Substitutions in an antibody Fv against the bacterial iron donor protein CyaY

Target sequence: MEAESQYFARAKEAFTRIEAAFDQIDVDVVDCERTTSDVITMLFLNGVKCVVNTQRPTQQIWVASNAQAWHFAWDESASKWLDPRREGSELFDTLTRIVVTNASLELEF

Starting Fv, numbered sequentially along each chain: VH: EVKLDETGGGLVQPGRPMKLSCVASGFVFLFYYINWVRQSPEKGLEWVAQIKRQINGGETYYSDSVKGRFTISRDDSKSSVYLQMNNLRAEDMGIYYCTSTRRPKYYWGQGTLVTVSA VL: DVVMTQTPLSLPVSLGDQASISCRSSQSLLDSDGNNYLHWYLQKPGQSPKLLIYKASNRYSGVPDRFSGSGSGTDFTLKISRVEAEDLGVYFCSQDLEFPYTFGGGTKLEIK

Predicted starting complex, target first:
């Protein structure tokens, strides 16, 4: 109960942080849209798409881009969204790399 | 410089078809939702149709007054949107604008006049 | 459909006057994201509508600060602090929260 409530709060904070990072970016450079309350979609000029969504049953944030996927879970000790299956990839570092790769834009979240 | 150029308007008899075109430049067209909006003295500004971005499935939406008669389409490789208007009626008369929207960007064309002769 | 009702239909002013235009919607335009999906346009004679204010209170790029928007839910106001000759024309409110998108009937701002 408390864990589920904390998940929703943390996921909301993460999505707000992602949206805020793109507020200062011209939409003709990289398009970032909150397509539903649970989904953020990024569209790049090279045709690549990056989808970020909540995954409530597992209490994760999922990212998919270029046939790759990450499943980020909140790590209490690190206070970070990590994917242990992907060598401990961190959510915002992963998004930074995706944006650099597809738009040549160094974005800080 | 942003530009939306509507063409294809003119005089048409009731019951006949007409196709409008809108060519965009100065922005990344494929990132934008596209609408047609018309304006007449009797009804004012009236939304007609929308086509979503292809990456979002390219879904189309129509006002009830044109549903089944009008078809909106887009060709991102030509930065163009089209409105196929079939079985035109007097109430379809007006200036037709194409609009491109991706907040906070809202672009309007100059409009093309459609006259349906009585 | 969301009905958009503008008042007044005609607003005669002298240059330098303050002008105030009202728009009411038949349903709330406040979305769960905290934004009001209400926009204001100016159409000058022979031109297409041009956006002035988006999401109730945000001035569009290049719009002078004498234009301001306020309100929330169903009641919205556009104010012009000091009317200039270039401000004359027809003002429209619009909503794009729900299909069909709808527009107000317009308010003609004109010289007394």
């Amino acid at each position: 109960m408390e864990a589920e409530s904390q998940y929703f709060a943390r996921a909301k904070e993460a999505f707000t942080r992602i949206e805020a990072a793109f507020d200062q970016i011209d939409v003709d450079v990289v398009d970032c849209e909150r397509t539903t309350s649970d989904v953020i979609t990024m569209l790049f000029l090279n045709g690549v798409k990056c989808v970020v969504n909540t995954q409530r049953p597992t209490q994760q944030i999922w990212v998919a881009s270029n046939a790759q996927a990450w499943h980020f879970a909140w790590d209490e000790s690190a206070s970070k969204w990590l994917d242990p299956r992907r060598e401990g990839s961190e959510l915002f570092d992963t998004l930074t790399r995706i944006v650099v790769t597809n738009a040549s834009l160094e974005l800080e979240f | 410089e942003v530009k939306l150029d509507e063409t294809g308007g003119g005089l048409v008899q009731p019951g006949r078809p007409m196709k409008l075109s809108c060519v965009a430049s100065g922005f990344v067209f494929l990132f934008y939702y596209i609408n047609w909006v018309r304006q007449s003295p009797e009804k004012g500004l009236e939304w007609v149709a929308q086509i979503k971005r292809q990456i979002n499935g390219g879904e189309t939406y129509y006002s009830d007054s044109v549903k089944g008669r009008f078809t909106i389409s887009r060709d991102d490789s030509k930065s163009s949107v089209y409105l196929q208007m079939n079985n035109l009626r007097a109430e379809d008369m007006g200036i037709y604008y194409c609009t491109s929207t991706r907040r906070p960007k809202y672009y309007w064309g100059q409009g093309t006049l459609v006259t349906v002769s009585a | 459909d969301v009905v958009m009702t503008q008042t007044p239909l005609s607003l005669p002013v002298s240059l330098g006057d303050q002008a105030s235009i009202s728009c009411r919607s038949s349903q709330s335009l406040l979305d769960s994201d905290g934004n009001n999906y209400l926009h204001w346009y100016l159409q000058k004679p022979g031109q297409s509508p041009k956006l002035l204010i988006y999401k109730a209170s945000n001035r569009y790029s290049g719009v002078p600060d004498r234009f301001s928007g306020s309100g929330s839910g169903t009641d919205f106001t556009l104010k012009i602090s000091r009317v200039e000759a270039e401000d004359l024309g027809v003002y429209f409110c619009s909503q794009d929260l729900e299909f069909p998108y709808t527009f107000g009937g317009g308010t003609k701002l004109e010289i007394k």

All structures and effects described here come from a structural model, and are plausible predictions that no measurement has verified.

Mutant 1. With heavy-chain R53K, R102N and R103K, the Fv is predicted to bind far more tightly than the starting design. In CDR-H2, K53 keeps the arginine's salt bridges to target D31 and E33. In CDR-H3, N102 still packs against target V27, but trades a salt bridge to D31 for a hydrogen bond and loses the bond to the C32 backbone. Position 103 only grazes V27 in either form, while heavy-chain F31 gains contact with target V30. Smaller side chains may let the loops settle better, though no single substitution can be credited. This mutant becomes the parent sequence.

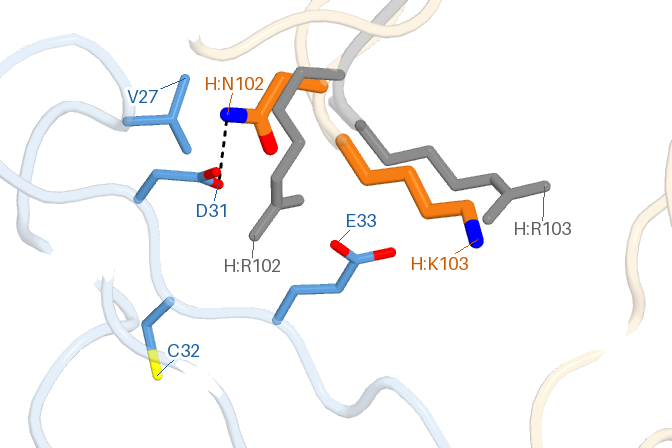
Heavy-chain R102N and R103K near target V27, D31, C32 and E33, with old side chains in gray, new ones in orange and target residues in blue. Each close-up shows one of several predicted models, with close polar atoms joined by dashes; a bond that most other predictions lack is treated as absent in the text.

Mutant 2. Heavy-chain V28L and F31I, both in CDR-H1, give what is expected to be a much weaker binder. In the parent, V28 packs against target D28 and L45 and hydrogen-bonds to D28 through its backbone. The F31 ring lies across target D28, V30, D31, L43, F44 and L45. The mutant has no reliable modelled pose, which suggests that hydrophobicity without the matching shape is insufficient here.

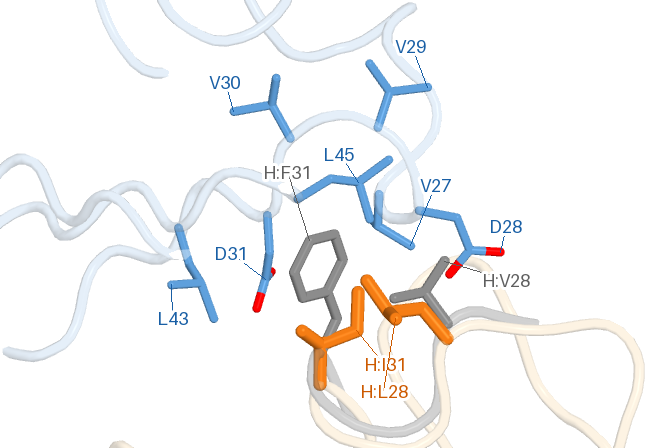
Heavy-chain V28L and F31I beside target D28, V30, D31, L43 and L45.

Mutant 3. The pair heavy-chain V28Y and L30F is far inferior to the parent by the score. Aromatic rings replace the compact valine against target D28 and L45 and a leucine that only brushes target L43. The model cannot place this Fv with confidence. Crowding is a plausible cause, but either ring could be responsible.

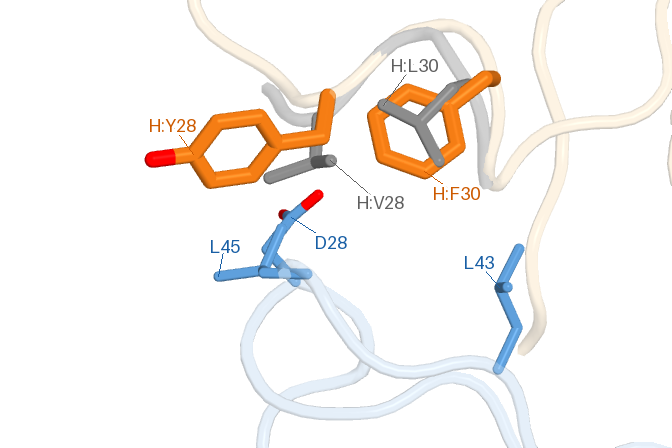
Heavy-chain V28Y and L30F with target D28, L43 and L45.

Mutant 4. Combining heavy-chain F31N with Y32R is predicted to make the Fv bind much more weakly. The pair removes the broad nonpolar surface of F31 along with Y32, which packs against target D28 and hydrogen-bonds to it. Arginine could in principle pair with that aspartate, but no dependable pose emerges. Added charge apparently cannot make up for the two rings.

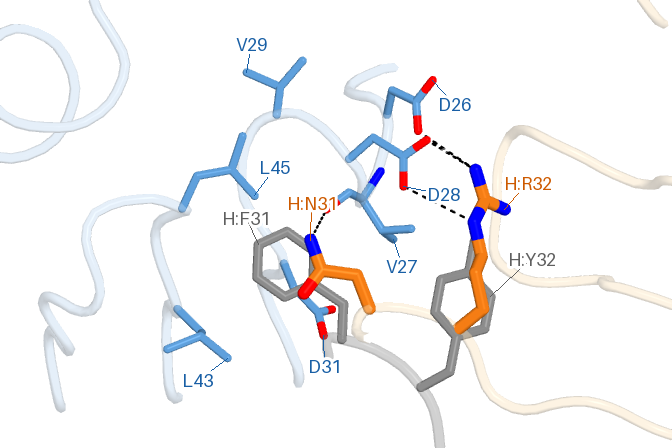
Heavy-chain F31N and Y32R near target V27, D28, D31, L43 and L45.

Mutant 5. Heavy-chain V28L together with N102M is expected to yield a far weaker binder. Methionine cannot reproduce the hydrogen bond from N102 to target D31, and leucine changes the shape presented to target D28 and L45. The binding mode becomes uncertain. V28L is shared with mutant 2, which casts suspicion on it, although it has a partner substitution in both cases.

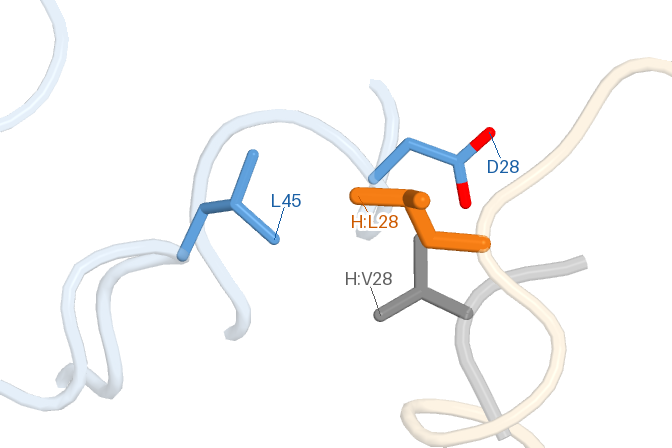
Heavy-chain V28L next to target D28 and L45.

Mutant 6. The triple substitution heavy-chain F27R, F31V and N102V scores as greatly inferior. F27 has only a glancing contact with target D28, so the likelier losses are the F31 ring, which valine is too small to replace, and the hydrogen bond from N102 to target D31. With no trustworthy pose, these effects cannot be separated.

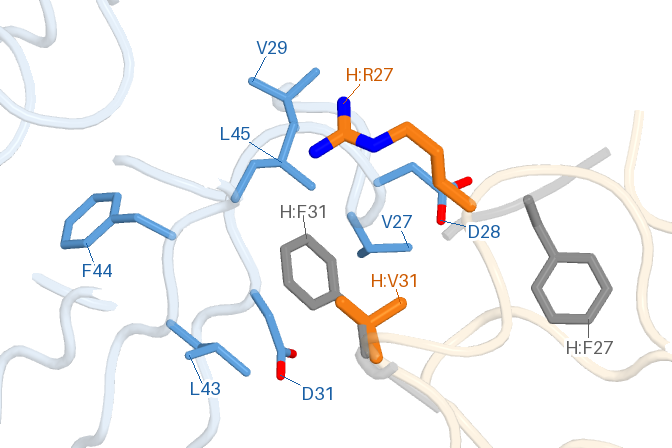
Heavy-chain F27R and F31V, laid onto the parent's pose, near target D28, D31, L43 and L45.

Mutant 7. Heavy-chain V28T with light-chain F99Y is predicted to bind about as tightly as the parent. Threonine, close to valine in size and branching, preserves the backbone hydrogen bond and packing with target D28. It gains a hydrogen bond to the D28 backbone but loses contact with target L45, perhaps an even trade. Light-chain position 99, in CDR-L3, has no persistent target contact as either residue. Mutant 1 remains the parent.

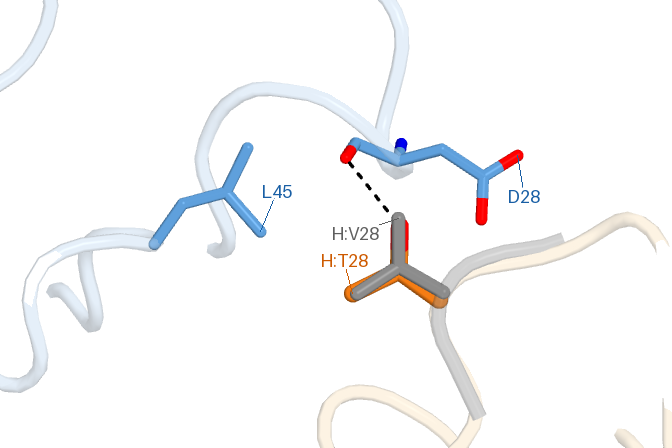
Heavy-chain V28T beside target D28 and L45.

Mutant 8. Introducing heavy-chain I55K and N56Y in CDR-H2 leaves the score essentially level. I55 packs against target L43 and K49. Lysine keeps the L43 contact, packs on T41, forms a salt bridge with D31, and makes backbone-involving hydrogen bonds with D31, T41 and K49. Where N56 just reaches target E33 and T41, tyrosine packs against both and T35, and hydrogen-bonds to E33. The cost of stripping water from these polar groups may cancel the added contacts. Neither substitution is kept.

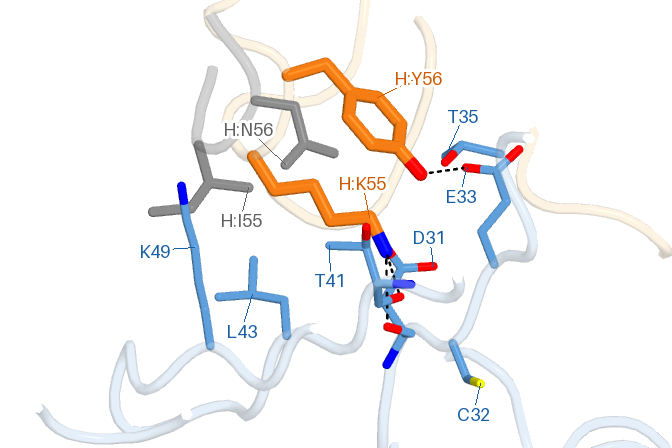
Heavy-chain I55K and N56Y against target D31, E33, T35, T41, L43 and K49.

Mutant 9. Heavy-chain F31M, on its own, is expected to produce a much weaker binder. The phenylalanine spans the target's loop at D28 and V30 and the stretch from L43 to L45, whereas the methionine mutant finds no convincing pose. This isolates position 31. Since methionine is also large and nonpolar, the flat, rigid ring is probably what the surface needs.

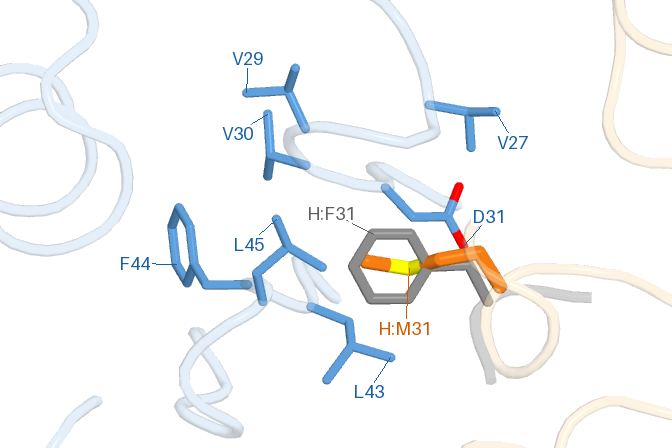
Heavy-chain F31M near target V30, D31, L43, F44 and L45.

Mutant 10. With heavy-chain G57N, the Fv is predicted to bind more tightly. Neither residue holds a steady contact with the target, but the neighbours change: heavy-chain Q54 now packs against target L43, and I55 against D31 and E33, while heavy-chain F31 loses target F44. The effect seems indirect, perhaps a shift in the conformation of CDR-H2 on replacing a flexible glycine. G57N joins the parent sequence.

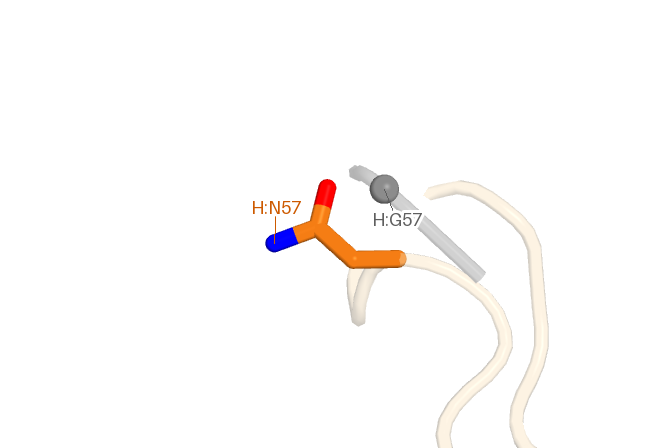
Heavy-chain G57N, with no target residue close enough to be drawn.

Mutant 11. Heavy-chain I55L and P104N together are superior by the score. Like the isoleucine in the current parent, L55 packs against target D31, E33 and T41, but it touches L43 in place of M42. Position 104 only skims target V27 before and after. Next to it, heavy-chain K103 gains a salt bridge to target D23, packing on V27 and a hydrogen bond to the C32 backbone, while heavy-chain K105 loses its salt bridges to D26 and D28. Removing proline may let CDR-H3 rearrange, though the gain could come from either loop. Both substitutions are carried forward.

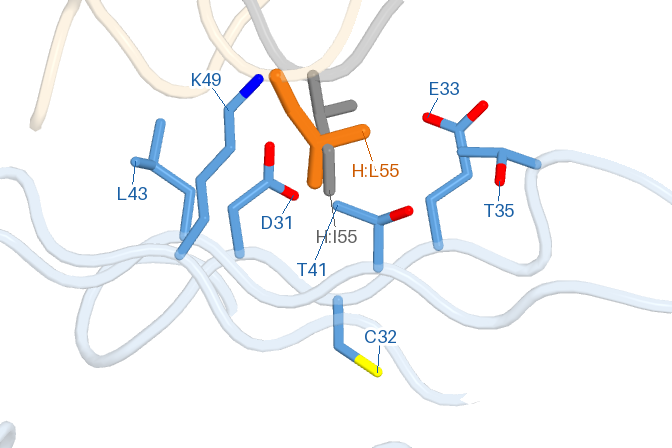
Heavy-chain I55L against target D31, E33, T41 and L43.

Mutant 12. Heavy-chain F31D with Y32R is predicted to bind far more weakly than the new parent. Aspartate puts a negative charge where the ring lay among target D28, V30, D31, L43 and L45, and arginine removes the tyrosine that held D28. No pose is modelled with confidence. Lost packing could suffice to explain this, and repulsion from the target's aspartates may add to it.

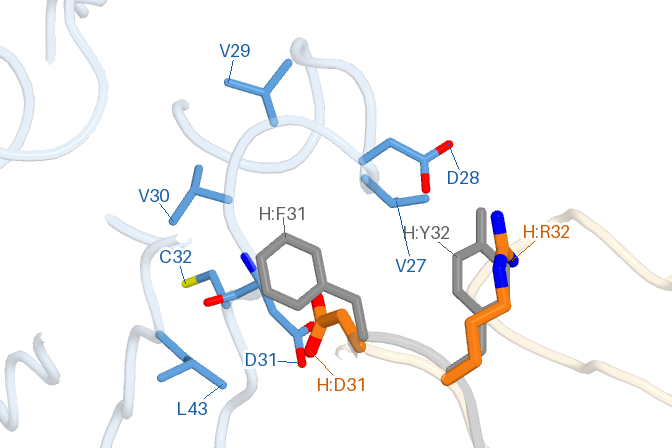
Heavy-chain F31D and Y32R, laid onto the parent's pose, near target D28, V30, D31 and L43.

Mutant 13. Pairing heavy-chain N56H with N57G gives what is expected to be an equally strong binder. Histidine retains the hydrogen bond that N56 now makes to target E33 and adds packing on E33 and T35. Glycine gives up a marginal contact with target K49. Because N57G reverses an earlier gain, the two substitutions may offset each other. The parent is unchanged.

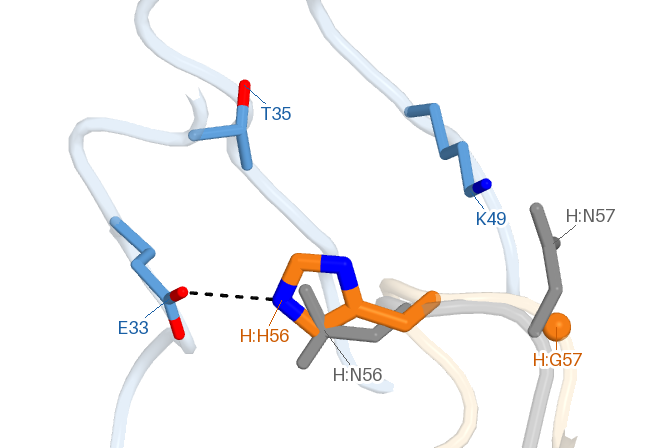
Heavy-chain N56H and N57G with target E33, T35 and K49.

Mutant 14. The single substitution heavy-chain Y32K is predicted to make the Fv bind more weakly. Lysine forms a salt bridge with target D28, replacing the tyrosine's hydrogen bond and packing. In CDR-H3, heavy-chain N102 loses its hydrogen bond to target D31, and K103 its links to D23 and the C32 backbone. The ring may therefore help position the neighbouring loop, a role that charge alone does not fill. Y32 stays.

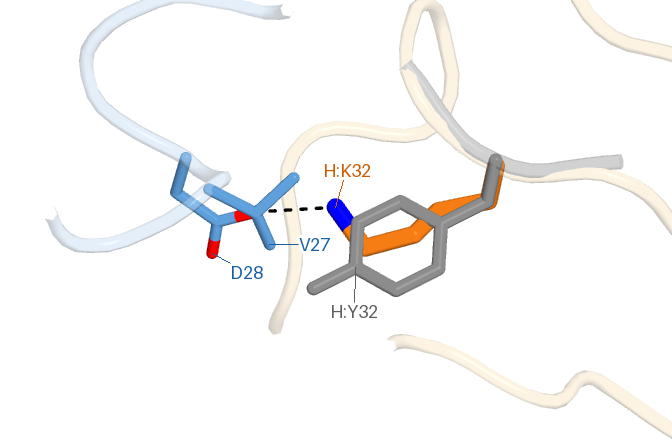
Heavy-chain Y32K beside target V27 and D28.

Mutant 15. By the score, heavy-chain K105I is neither superior nor inferior. K105 packs against target V27, which the shorter isoleucine scarcely reaches, and heavy-chain K103 loses its hydrogen bond to the target C32 backbone. With its salt bridges already gone in this parent, K105 appears to contribute little. The substitution is not adopted.

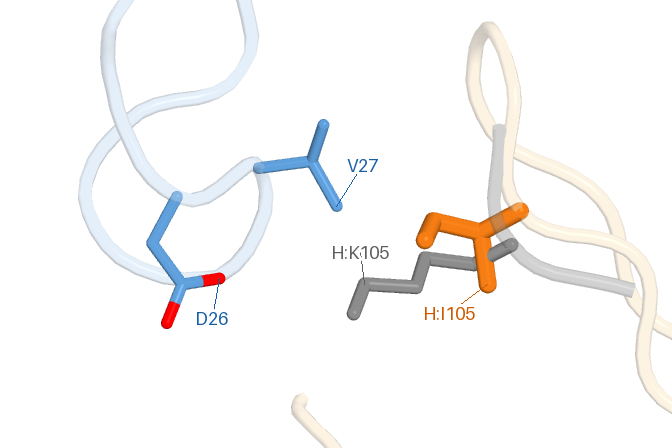
Heavy-chain K105I near target D26 and V27.

Mutant 16. Heavy-chain F27I and F31E make an Fv that is expected to be a far weaker binder. F27 is only at the fringe of target D28, whereas glutamate at 31 replaces the ring's extensive packing with a carboxylate near target D28 and D31. The model settles on no reliable pose. Position 31 is the likelier cause, given mutant 9, though F27I is not tested alone.

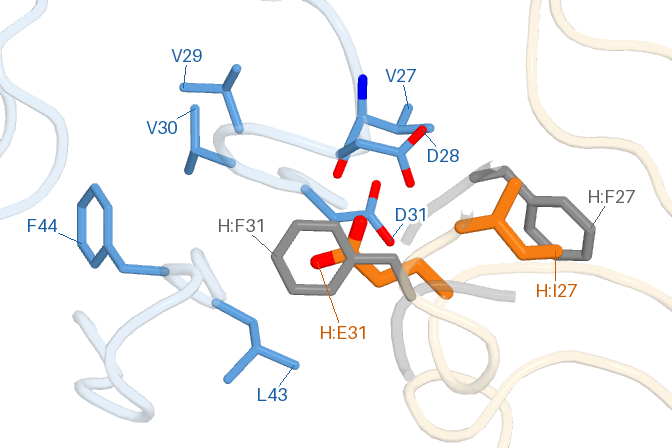
Heavy-chain F27I and F31E near target D28, V30, D31 and L43.

The best design overall is mutant 11, which carries heavy-chain R53K, I55L, G57N, R102N, R103K and P104N. It has a confidently modelled interface and is predicted to bind far more tightly than the starting design.

Final Fv sequence: VH: EVKLDETGGGLVQPGRPMKLSCVASGFVFLFYYINWVRQSPEKGLEWVAQIKKQLNNGETYYSDSVKGRFTISRDDSKSSVYLQMNNLRAEDMGIYYCTSTNKNKYYWGQGTLVTVSA VL: DVVMTQTPLSLPVSLGDQASISCRSSQSLLDSDGNNYLHWYLQKPGQSPKLLIYKASNRYSGVPDRFSGSGSGTDFTLKISRVEAEDLGVYFCSQDLEFPYTFGGGTKLEIK

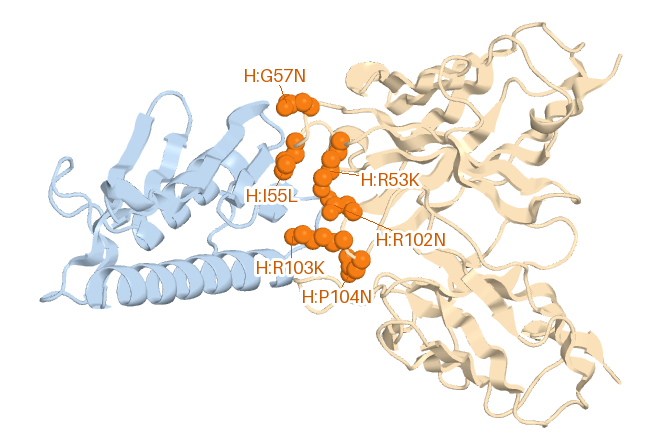
The whole final complex, with the target in pale blue, the Fv in pale orange and side chains that differ from the start as orange spheres.

The predictions favor a binder that uses its heavy-chain loops to cover CyaY's mixed acidic and nonpolar surface, from the D26–V30 loop to the strands bearing D31, E33, T41 and L43. In CDR-H1, they favor phenylalanine at 31 against target V30, L43 and L45, tyrosine at 32 against D28, and a small branched residue, valine or threonine, at 28.

In CDR-H2, the favored set is lysine at 53 for target D31 and E33, leucine at 55 across the strands, a hydrogen-bond donor at 56 for E33, and asparagine at 57, probably for loop shape. In CDR-H3, it is asparagine at 102 for target D31, lysine at 103 for D23 and V27, and asparagine at 104, while 105 is more tolerant. Apart from G57N, the gains arise in combinations, so individual contributions remain uncertain.

The predictions argue most strongly against replacing heavy-chain F31, even with another nonpolar residue. They also disfavor exchanging heavy-chain Y32 for a positive charge and, less conclusively, enlarging position 28 or making 102 nonpolar. Although this surface is acidic, extra salt bridges and hydrogen bonds do not in themselves improve predicted binding.